# Fitting a nanobody to the aromatic and polar surface of a UBP-type domain

A surface that mixes aromatic rings with charged and hydroxyl-bearing side chains poses two chemical problems at once. A binder has to cover the rings while supplying partners for the polar groups that lose their water as the complex forms. The site studied here, on a UBP-type domain-containing protein from Actinomycetes, presented such a mixture to a nanobody (VHH). All structures and all effects on binding were predicted by computation, and none was measured.

Target sequence: MSECVHVAELPRPEPDPLSETCRECAADGTHPVQLRLCLACGHVGCCDSSVGRHATGHFRSTGHAVMRSFERGESWRWCFADGSIV

Starting nanobody: QVQLQESGGGLVQAGGSLRLSCAASRSHYEVIMWNWYRQPPGMQRELVATIQINGTTKYADSVKGRFTISRDRARNTVYLQMNSLKPEDTGVYYCNALFLDRGRHTPLTYWGQGTQVTVSS

Predicted complex (target, then binder):
Amino acid sequence: MSECVHVAELPRPEPDPLSETCRECAADGTHPVQLRLCLACGHVGCCDSSVGRHATGHFRSTGHAVMRSFERGESWRWCFADGSIV
Amino acid sequence: QVQLQESGGGLVQAGGSLRLSCAASRSHYEVIMWNWYRQPPGMQRELVATIQINGTTKYADSVKGRFTISRDRARNTVYLQMNSLKPEDTGVYYCNALFLDRGRHTPLTYWGQGTQVTVSS
Repeated sequence: MSECVHVAELPRPEPDPLSETCRECAADGTHPVQLRLCLACGHVGCCDSSVGRHATGHFRSTGHAVMRSFERGESWRWCFADGSIV
Repeated sequence: QVQLQESGGGLVQAGGSLRLSCAASRSHYEVIMWNWYRQPPGMQRELVATIQINGTTKYADSVKGRFTISRDRARNTVYLQMNSLKPEDTGVYYCNALFLDRGRHTPLTYWGQGTQVTVSS
């Protein structure tokens, strides 16, 4: 199967997380429900169940299409552009 | 909220078989991926098997050829058939499901409570 174009463009190794939690949520005074790690730059954002939806916002502002779960014990990745698990 | 309920764990001798089940509480949400994880004693949780909505499966190398993940879409249930069990398969097995709700751009994850599998020699 073809590799997702956005996955092929990711840096190796994976970037270090830029923060331990969603800094936009901290600035907004809102609670991140689940965390996501941007695999292009290390941005840590909140999921779409959170008021801020900051991981989605990060994709929209930067074009960084691939993230993974930043929840302990989870090992899945998501491509915002393809709308699929990658 | 979605609830996941695992069943089928237990004690079994090496070489034996077990079938784990995990049922989701809601049928109208789309499950885009089911996962089975396990946590061996004193170790971190590790991915065992995955089945995606399109039927694609993946397995940890340590279980390939012995374990089979499958699902029943009508019952909103995932299974893990575990054959040729070894003592190193001992651990707590967790069901994990990814749901994509309408109006969301990224999936949410839900975890089961875990079911103990013990393989004696």

Residues were numbered sequentially along each chain, not by an antibody scheme. In the starting model, the nanobody's CDR3 loop ran across the target's W76, W78 and F80 and reached polar residues including D48, S49, R53 and E74, while CDR1 and CDR2 met the target's I85. A script chose the mutations, all in the binder, and each mutant was built on and compared with the best design so far, called the working design.

## L108T

The binder's L108, in CDR3, packed against C47 and S49 in a target loop. The binder bearing L108T was predicted to stick to the target better than the starting design, and became the working design. Threonine gave up that packing for a hydrogen bond to S49, which suggested that a compact polar side chain suited this hydroxyl-bearing spot.

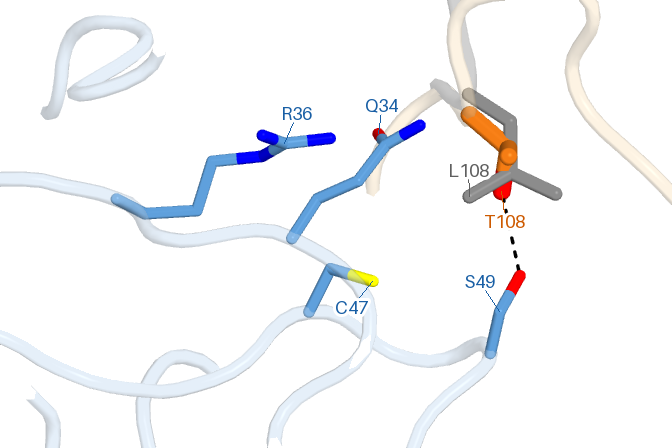
L108T beside the target's Q34, R36, C47 and S49, with the old side chain in gray, the new one in orange and target residues in blue. Throughout, dashed lines are the polar contacts of just the one model drawn; the description keeps to bonds found in a majority of the models.

## T106S

T106 in CDR3 lay against the target's D48, M67, W78 and F80. T106S was expected to raise affinity by a large margin, and was carried forward. Serine still packed on W78 and F80, left M67, and formed a backbone hydrogen bond to D48. Removing the methyl group probably relieved crowding and let the main chain settle against the target.

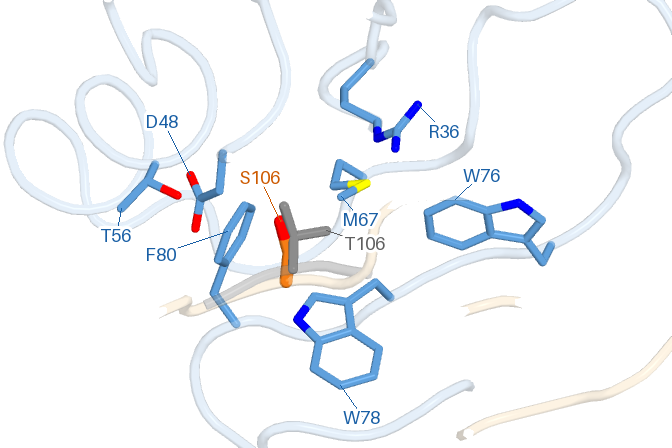
T106S among the target's D48, M67, W78 and F80.

## R104G and T109N

In CDR3, R104 packed on the target's D48 and bonded to its backbone, but lay near the like charge of R53. T109 hydrogen-bonded to the target's Q34 and E74 and packed on E74 and W76. The double mutant's predicted interaction lost strength against the working design, and it was set aside.

Glycine scarcely reached D48 or R53. Asparagine kept the backbone bond to Q34 and the bond to E74, but lost the packing and the side-chain bond to Q34. New contacts from the binder's D101 and T108 to the target's S49 apparently did not compensate, and either mutation could have been responsible.

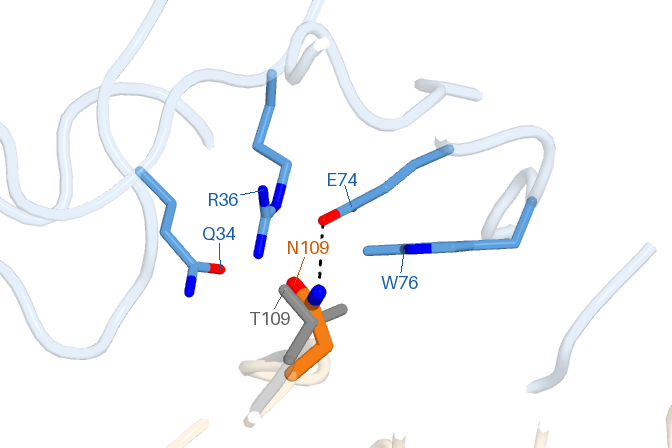
T109N with the target's Q34, R36, E74 and W76.

## T108N

The binder's T108 was hydrogen-bonded to the target's S49. With T108N made, the working design remained the better predicted binder. Asparagine also bonded to S49, so the contacts did not explain the difference. Polarity alone was evidently not enough, and threonine's compact, branched shape may have mattered too.

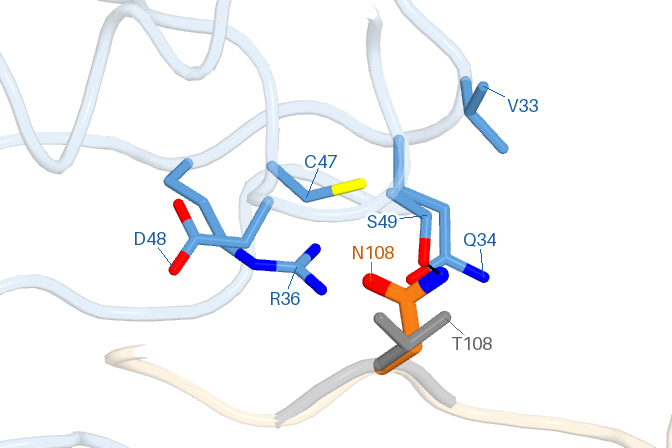
T108N near the target's Q34, C47, D48 and S49.

## Y110F

Y110, at the end of CDR3, only grazed the target's S49. The binder bearing Y110F was predicted to hold the target about as well as the working design, and was not adopted. Phenylalanine made no lasting contact, while the binder's I32 picked up packing on the target's W78. The tyrosine hydroxyl seemed to contribute little.

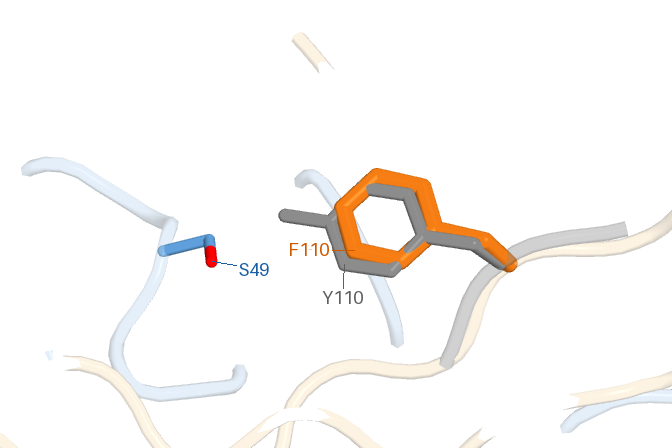
Y110F and the target's S49.

## L98H and H105Y

L98 in CDR3 packed on the target's W76. H105, in the same loop, bonded through its backbone to the target's D48 and W78, and reached a helix to pack on T56 and hydrogen-bond to R60. Together, L98H and H105Y were expected to lower affinity, and were dropped.

Both new residues looked well engaged: H98 added a hydrogen bond to W76, and Y105 added packing on R60 and F80. However, the binder's T109 lost its side-chain bond to Q34 and its packing on W76. Local gains may have come at the expense of the fit further along the loop.

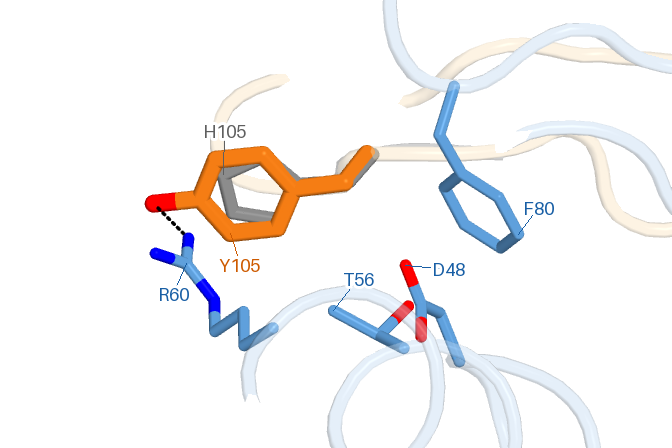
H105Y against the target's D48, T56, R60 and F80.

## I32V and T109S

I32 in CDR1 packed on the target's I85, while T109 bonded to the target's Q34 and E74 and packed on E74 and W76. The interaction made by this mutant was computed to gain strength over the working design, and both mutations were kept.

Valine reached W78 as well as I85. Serine retained the backbone bond to Q34 and the bond to E74, although it lost the packing and, in this model, the side-chain bond to Q34. Each mutation removed one carbon and may have allowed closer seating, but their contributions could not be separated.

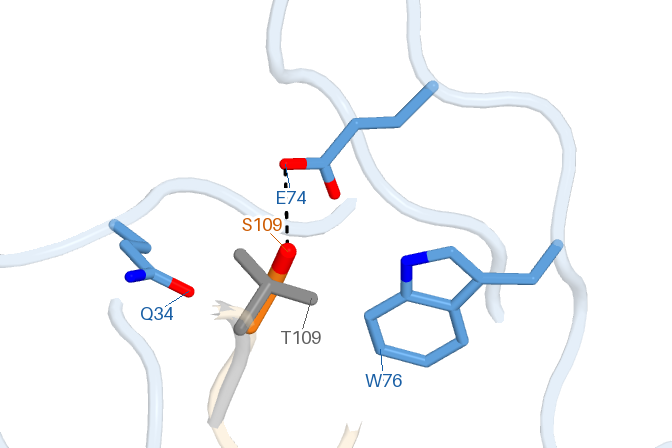
T109S with the target's Q34, E74 and W76.

## Q52W

Q52 in CDR2 rested on the target's I85. Against Q52W, the working design stayed the better binder in the prediction. Tryptophan also packed on I85, but the binder's M33 lost its own contact there. The large ring probably displaced a neighbor instead of adding useful hydrophobic cover.

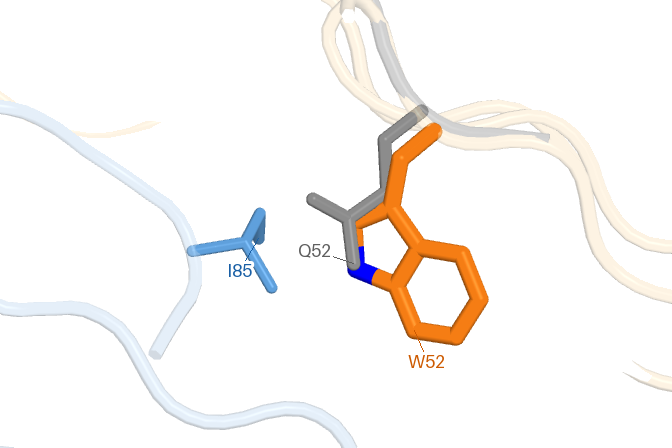
Q52W beside the target's I85.

## L98A and S109V

The binder's L98 covered the target's W76, and its S109 bonded to Q34 through the backbone and to E74. The binder bearing L98A and S109V was predicted to stick less well than the working design, and was discarded.

Alanine no longer held any steady contact. Valine kept the backbone bond and packed on E74 and W76, but had no hydroxyl to offer the carboxylate. Either loss could have accounted for the decline, which came despite a bond gained between the binder's framework Y37 and the backbone of the target's S75.

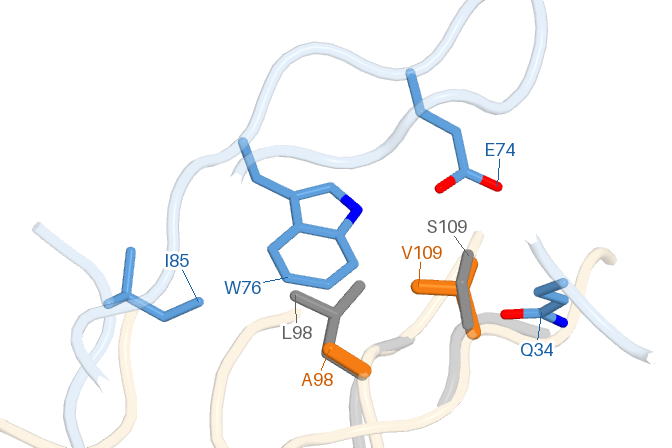
S109V and L98A with the target's Q34, E74, W76 and I85.

## L98F and S106R

L98 packed on the target's W76, while the binder's S106 sat against W78 and F80 with its backbone bonded to D48. L98F with S106R was expected to lower affinity sharply, and was not kept. The mutant could not be placed on the target with confidence, so no new contacts could be assigned. Arginine was a plausible cause at a position where even threonine had seemed crowded, although phenylalanine may have contributed.

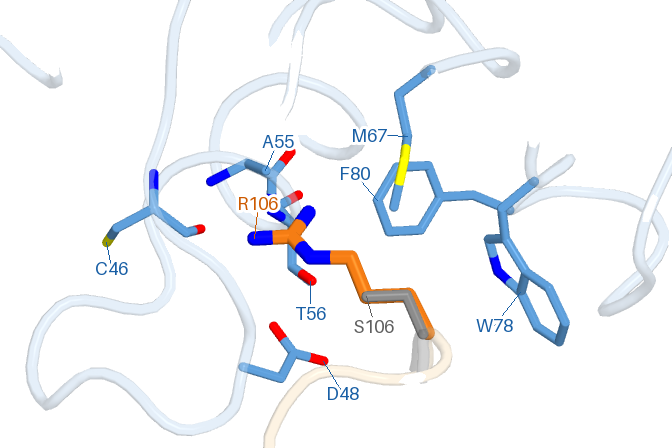
S106R laid onto the earlier design's pose, among the target's D48, T56, M67, W78 and F80.

## L98Y and R104H

Here L98, on the target's W76, was changed along with R104, which bonded to the target's S49 and D48 backbone and packed on D48 and the like-charged R53. The mutant's modelled interaction was weaker than that of the working design, which was retained.

Histidine stayed on D48 and formed a hydrogen bond to R53, and tyrosine reached both W76 and I85. Around them, however, the binder lost the packing of M33 on W76, Q52 on I85 and L100 on W78. This pattern suggested that tyrosine disturbed the hydrophobic cluster, though its effect was not isolated.

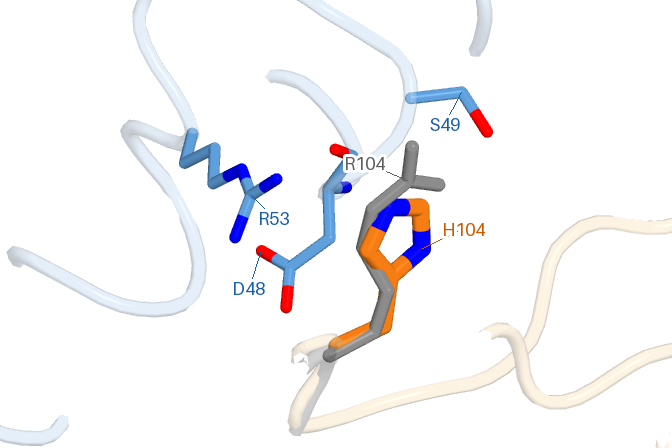
R104H with the target's D48, S49 and R53.

## L100F

L100 in CDR3 packed on the target's W78. With L100F introduced, the working design was by far the better predicted binder, and leucine stayed. Phenylalanine still touched W78, so the contacts gave no explanation for so large a fall. The rigid ring may have been hard to accommodate within the loop.

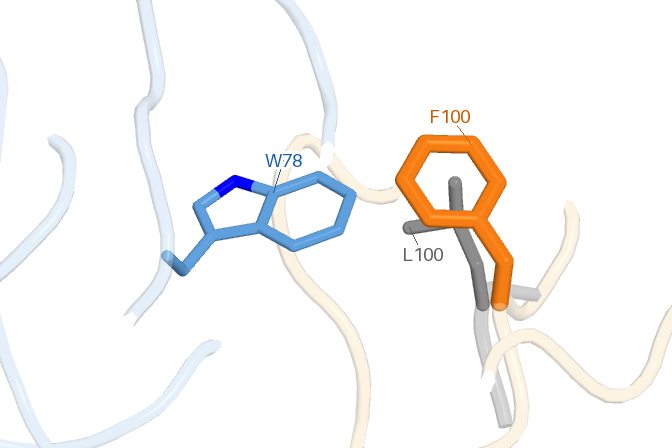
L100F against the target's W78.

## L98R and S109R

L98 lay on the target's W76, and S109 bonded to the target's Q34 and E74. The binder bearing both arginines was predicted to stick far worse than the working design, and was abandoned. No reliable arrangement of the complex emerged. Although E74 offered an opposite charge, two long cationic side chains probably could not both fit beside the W76 ring.

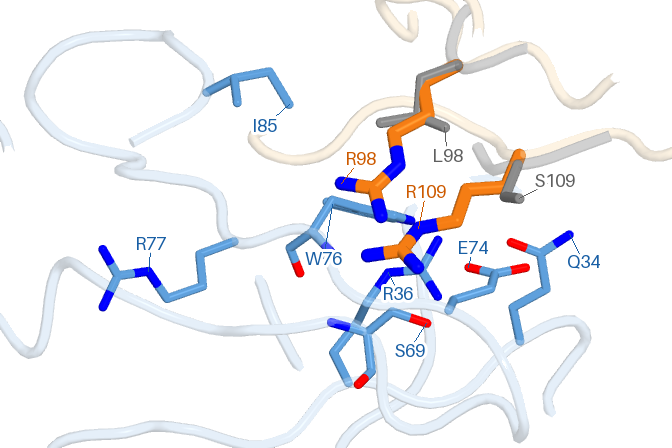
L98R and S109R laid onto the earlier design's pose, near the target's Q34, R36, E74 and W76.

## T108L

This mutation returned the binder's T108, hydrogen-bonded to the target's S49, to its original leucine. T108L was expected to lower affinity, so threonine remained. Leucine recovered its packing on C47 and S49 but lost the bond. The preference for threonine thus held after the changes at binder positions 32, 106 and 109, probably because it combined a hydroxyl with a compact shape.

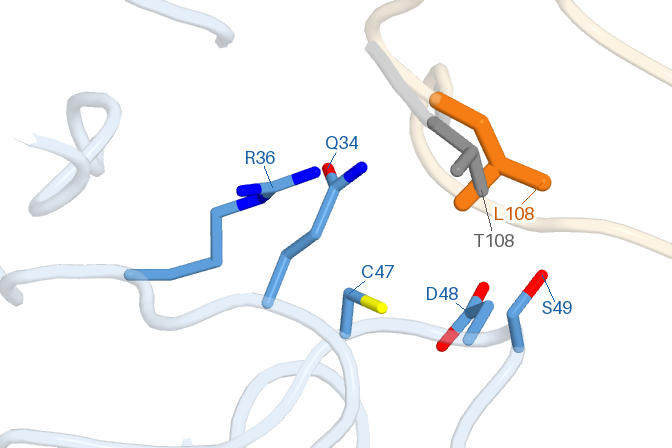
T108L near the target's Q34, R36, C47 and S49.

## S106G

The binder's S106 packed on the target's W78 and F80 and bonded through its backbone to D48. The interaction made by the S106G mutant roughly kept the working design's predicted strength, and serine was left in place. Glycine lost the packing but preserved the backbone bond, while the binder's Y37 gained a bond to the target's S75. Smallness and access to D48 therefore seemed to matter more here than the serine hydroxyl.

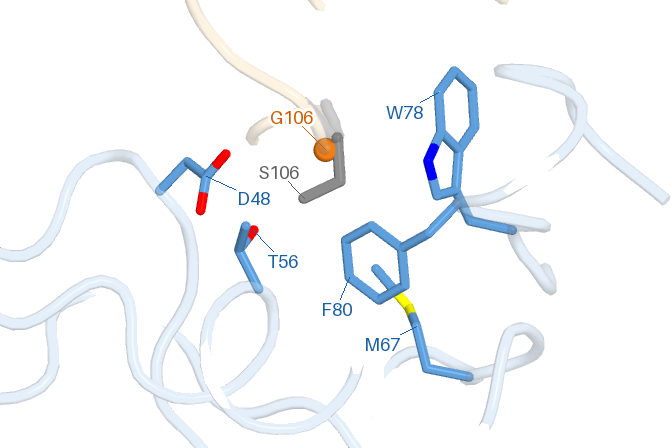
S106G among the target's D48, M67, W78 and F80.

## G103E and P107M

In CDR3, G103 lightly brushed the target's R53, whereas P107 packed on W76 and W78 and bonded through its backbone to R36. The working design was predicted to bind far better than this double mutant, and was kept. The mutant had no trustworthy bound position. Glycine and proline both shape a loop's backbone, so replacing either might have upset CDR3, besides any loss of proline's fit against the tryptophans.

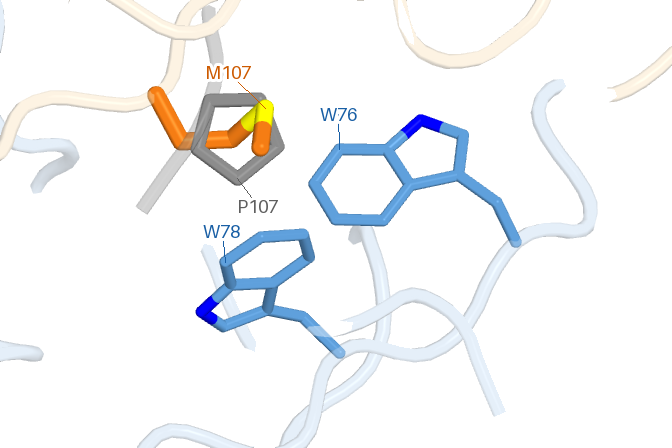
P107M with the target's W76 and W78.

## N96L and R104D

N96, at the base of CDR3, hardly touched the target's E74. R104 contacted the target's D48 and S49 but held its positive charge close to R53. The binder bearing N96L and R104D was predicted to stick better than the working design, and replaced it.

Leucine packed on E74, and aspartate formed a salt bridge with R53 while still packing on D48, now itself a like charge. The binder's Y37 also gained bonds to S75, and its T108 packed on S49. Turning repulsion from R53 into attraction was a likely benefit, but leucine may have shared or supplied the gain.

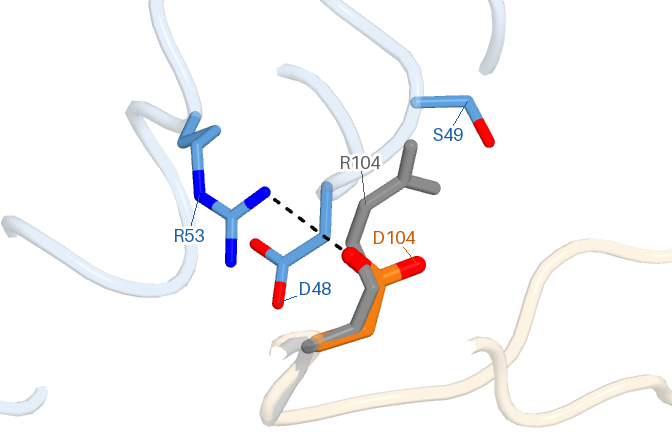
R104D with the target's D48, S49 and R53.

## H105Y and S109K

H105 contacted the target's D48, W78, T56 and R60, and S109 hydrogen-bonded to the target's Q34 and E74. H105Y with S109K was expected to lower affinity, and neither was adopted.

Tyrosine again added packing on R60 and F80, and lysine formed salt bridges with E71 and E74. Yet the side-chain bond to Q34 disappeared, as did the binder's Y37 bonds to S75 and its T108 packing on S49. The larger residues may have shifted the binder, and exposed salt bridges often repay little of the cost of shedding water.

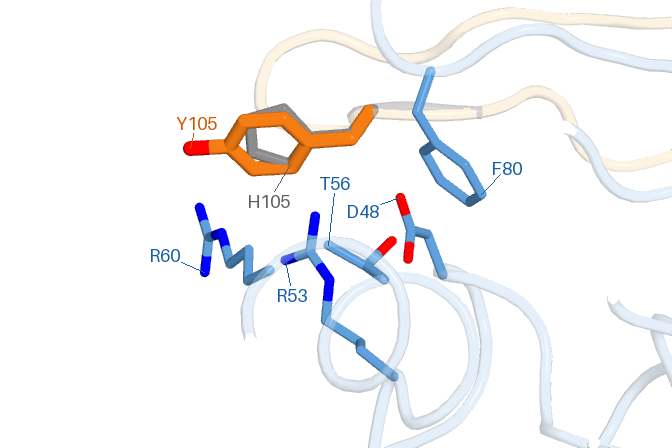
H105Y against the target's D48, T56, R60 and F80.

## The final design

The best design overall carried I32V, N96L, R104D, T106S, L108T and T109S. It was predicted to bind far better than the starting nanobody, and its interface was modelled with confidence.

Final sequence: QVQLQESGGGLVQAGGSLRLSCAASRSHYEVVMWNWYRQPPGMQRELVATIQINGTTKYADSVKGRFTISRDRARNTVYLQMNSLKPEDTGVYYCLALFLDRGDHSPTSYWGQGTQVTVSS

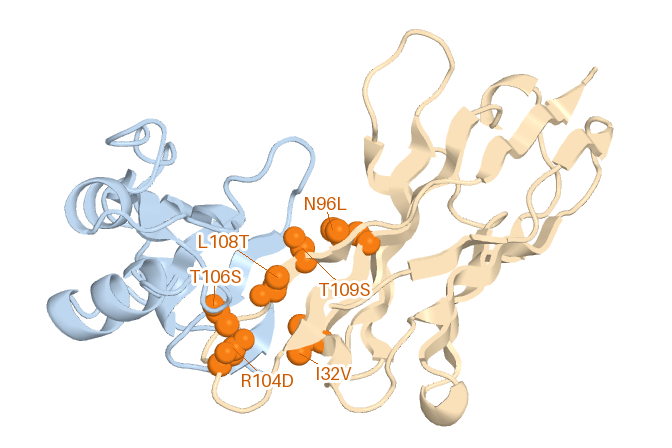
The whole final complex, with the target in pale blue, the binder in pale orange and side chains that differ from the start as orange spheres.

## What the predictions favored at this site

The interface rested mainly on binder residues 103 to 109, whose backbone bonded to the target's Q34, R36, D48, R53 and W78. The predictions favored a very small residue, serine or glycine, at binder position 106, and threonine over leucine or asparagine at 108, facing the target's S49. With less certainty, because these positions were changed only in pairs, they favored aspartate at 104 opposite R53, serine at 109 and leucine at 96 beside E74, and keeping G103, H105 and P107.

Over the target's W76, W78 and I85, the favored cover came from moderately sized binder residues: V32, M33, Q52, L98 and P107. Every mutant that replaced L98 was predicted to be weaker, although each carried a second mutation. The binder's framework Y37 and W111 completed the interface at the target's S75 and E74.

The predictions disfavored larger aromatic rings at binder positions 52 and 100, and pairs of mutations that put long basic side chains at 98, 106 or 109. Added bulk often made new contacts while costing others nearby, so the favored binder was one whose compact side chains appeared to let the CDR3 backbone lie close to the target.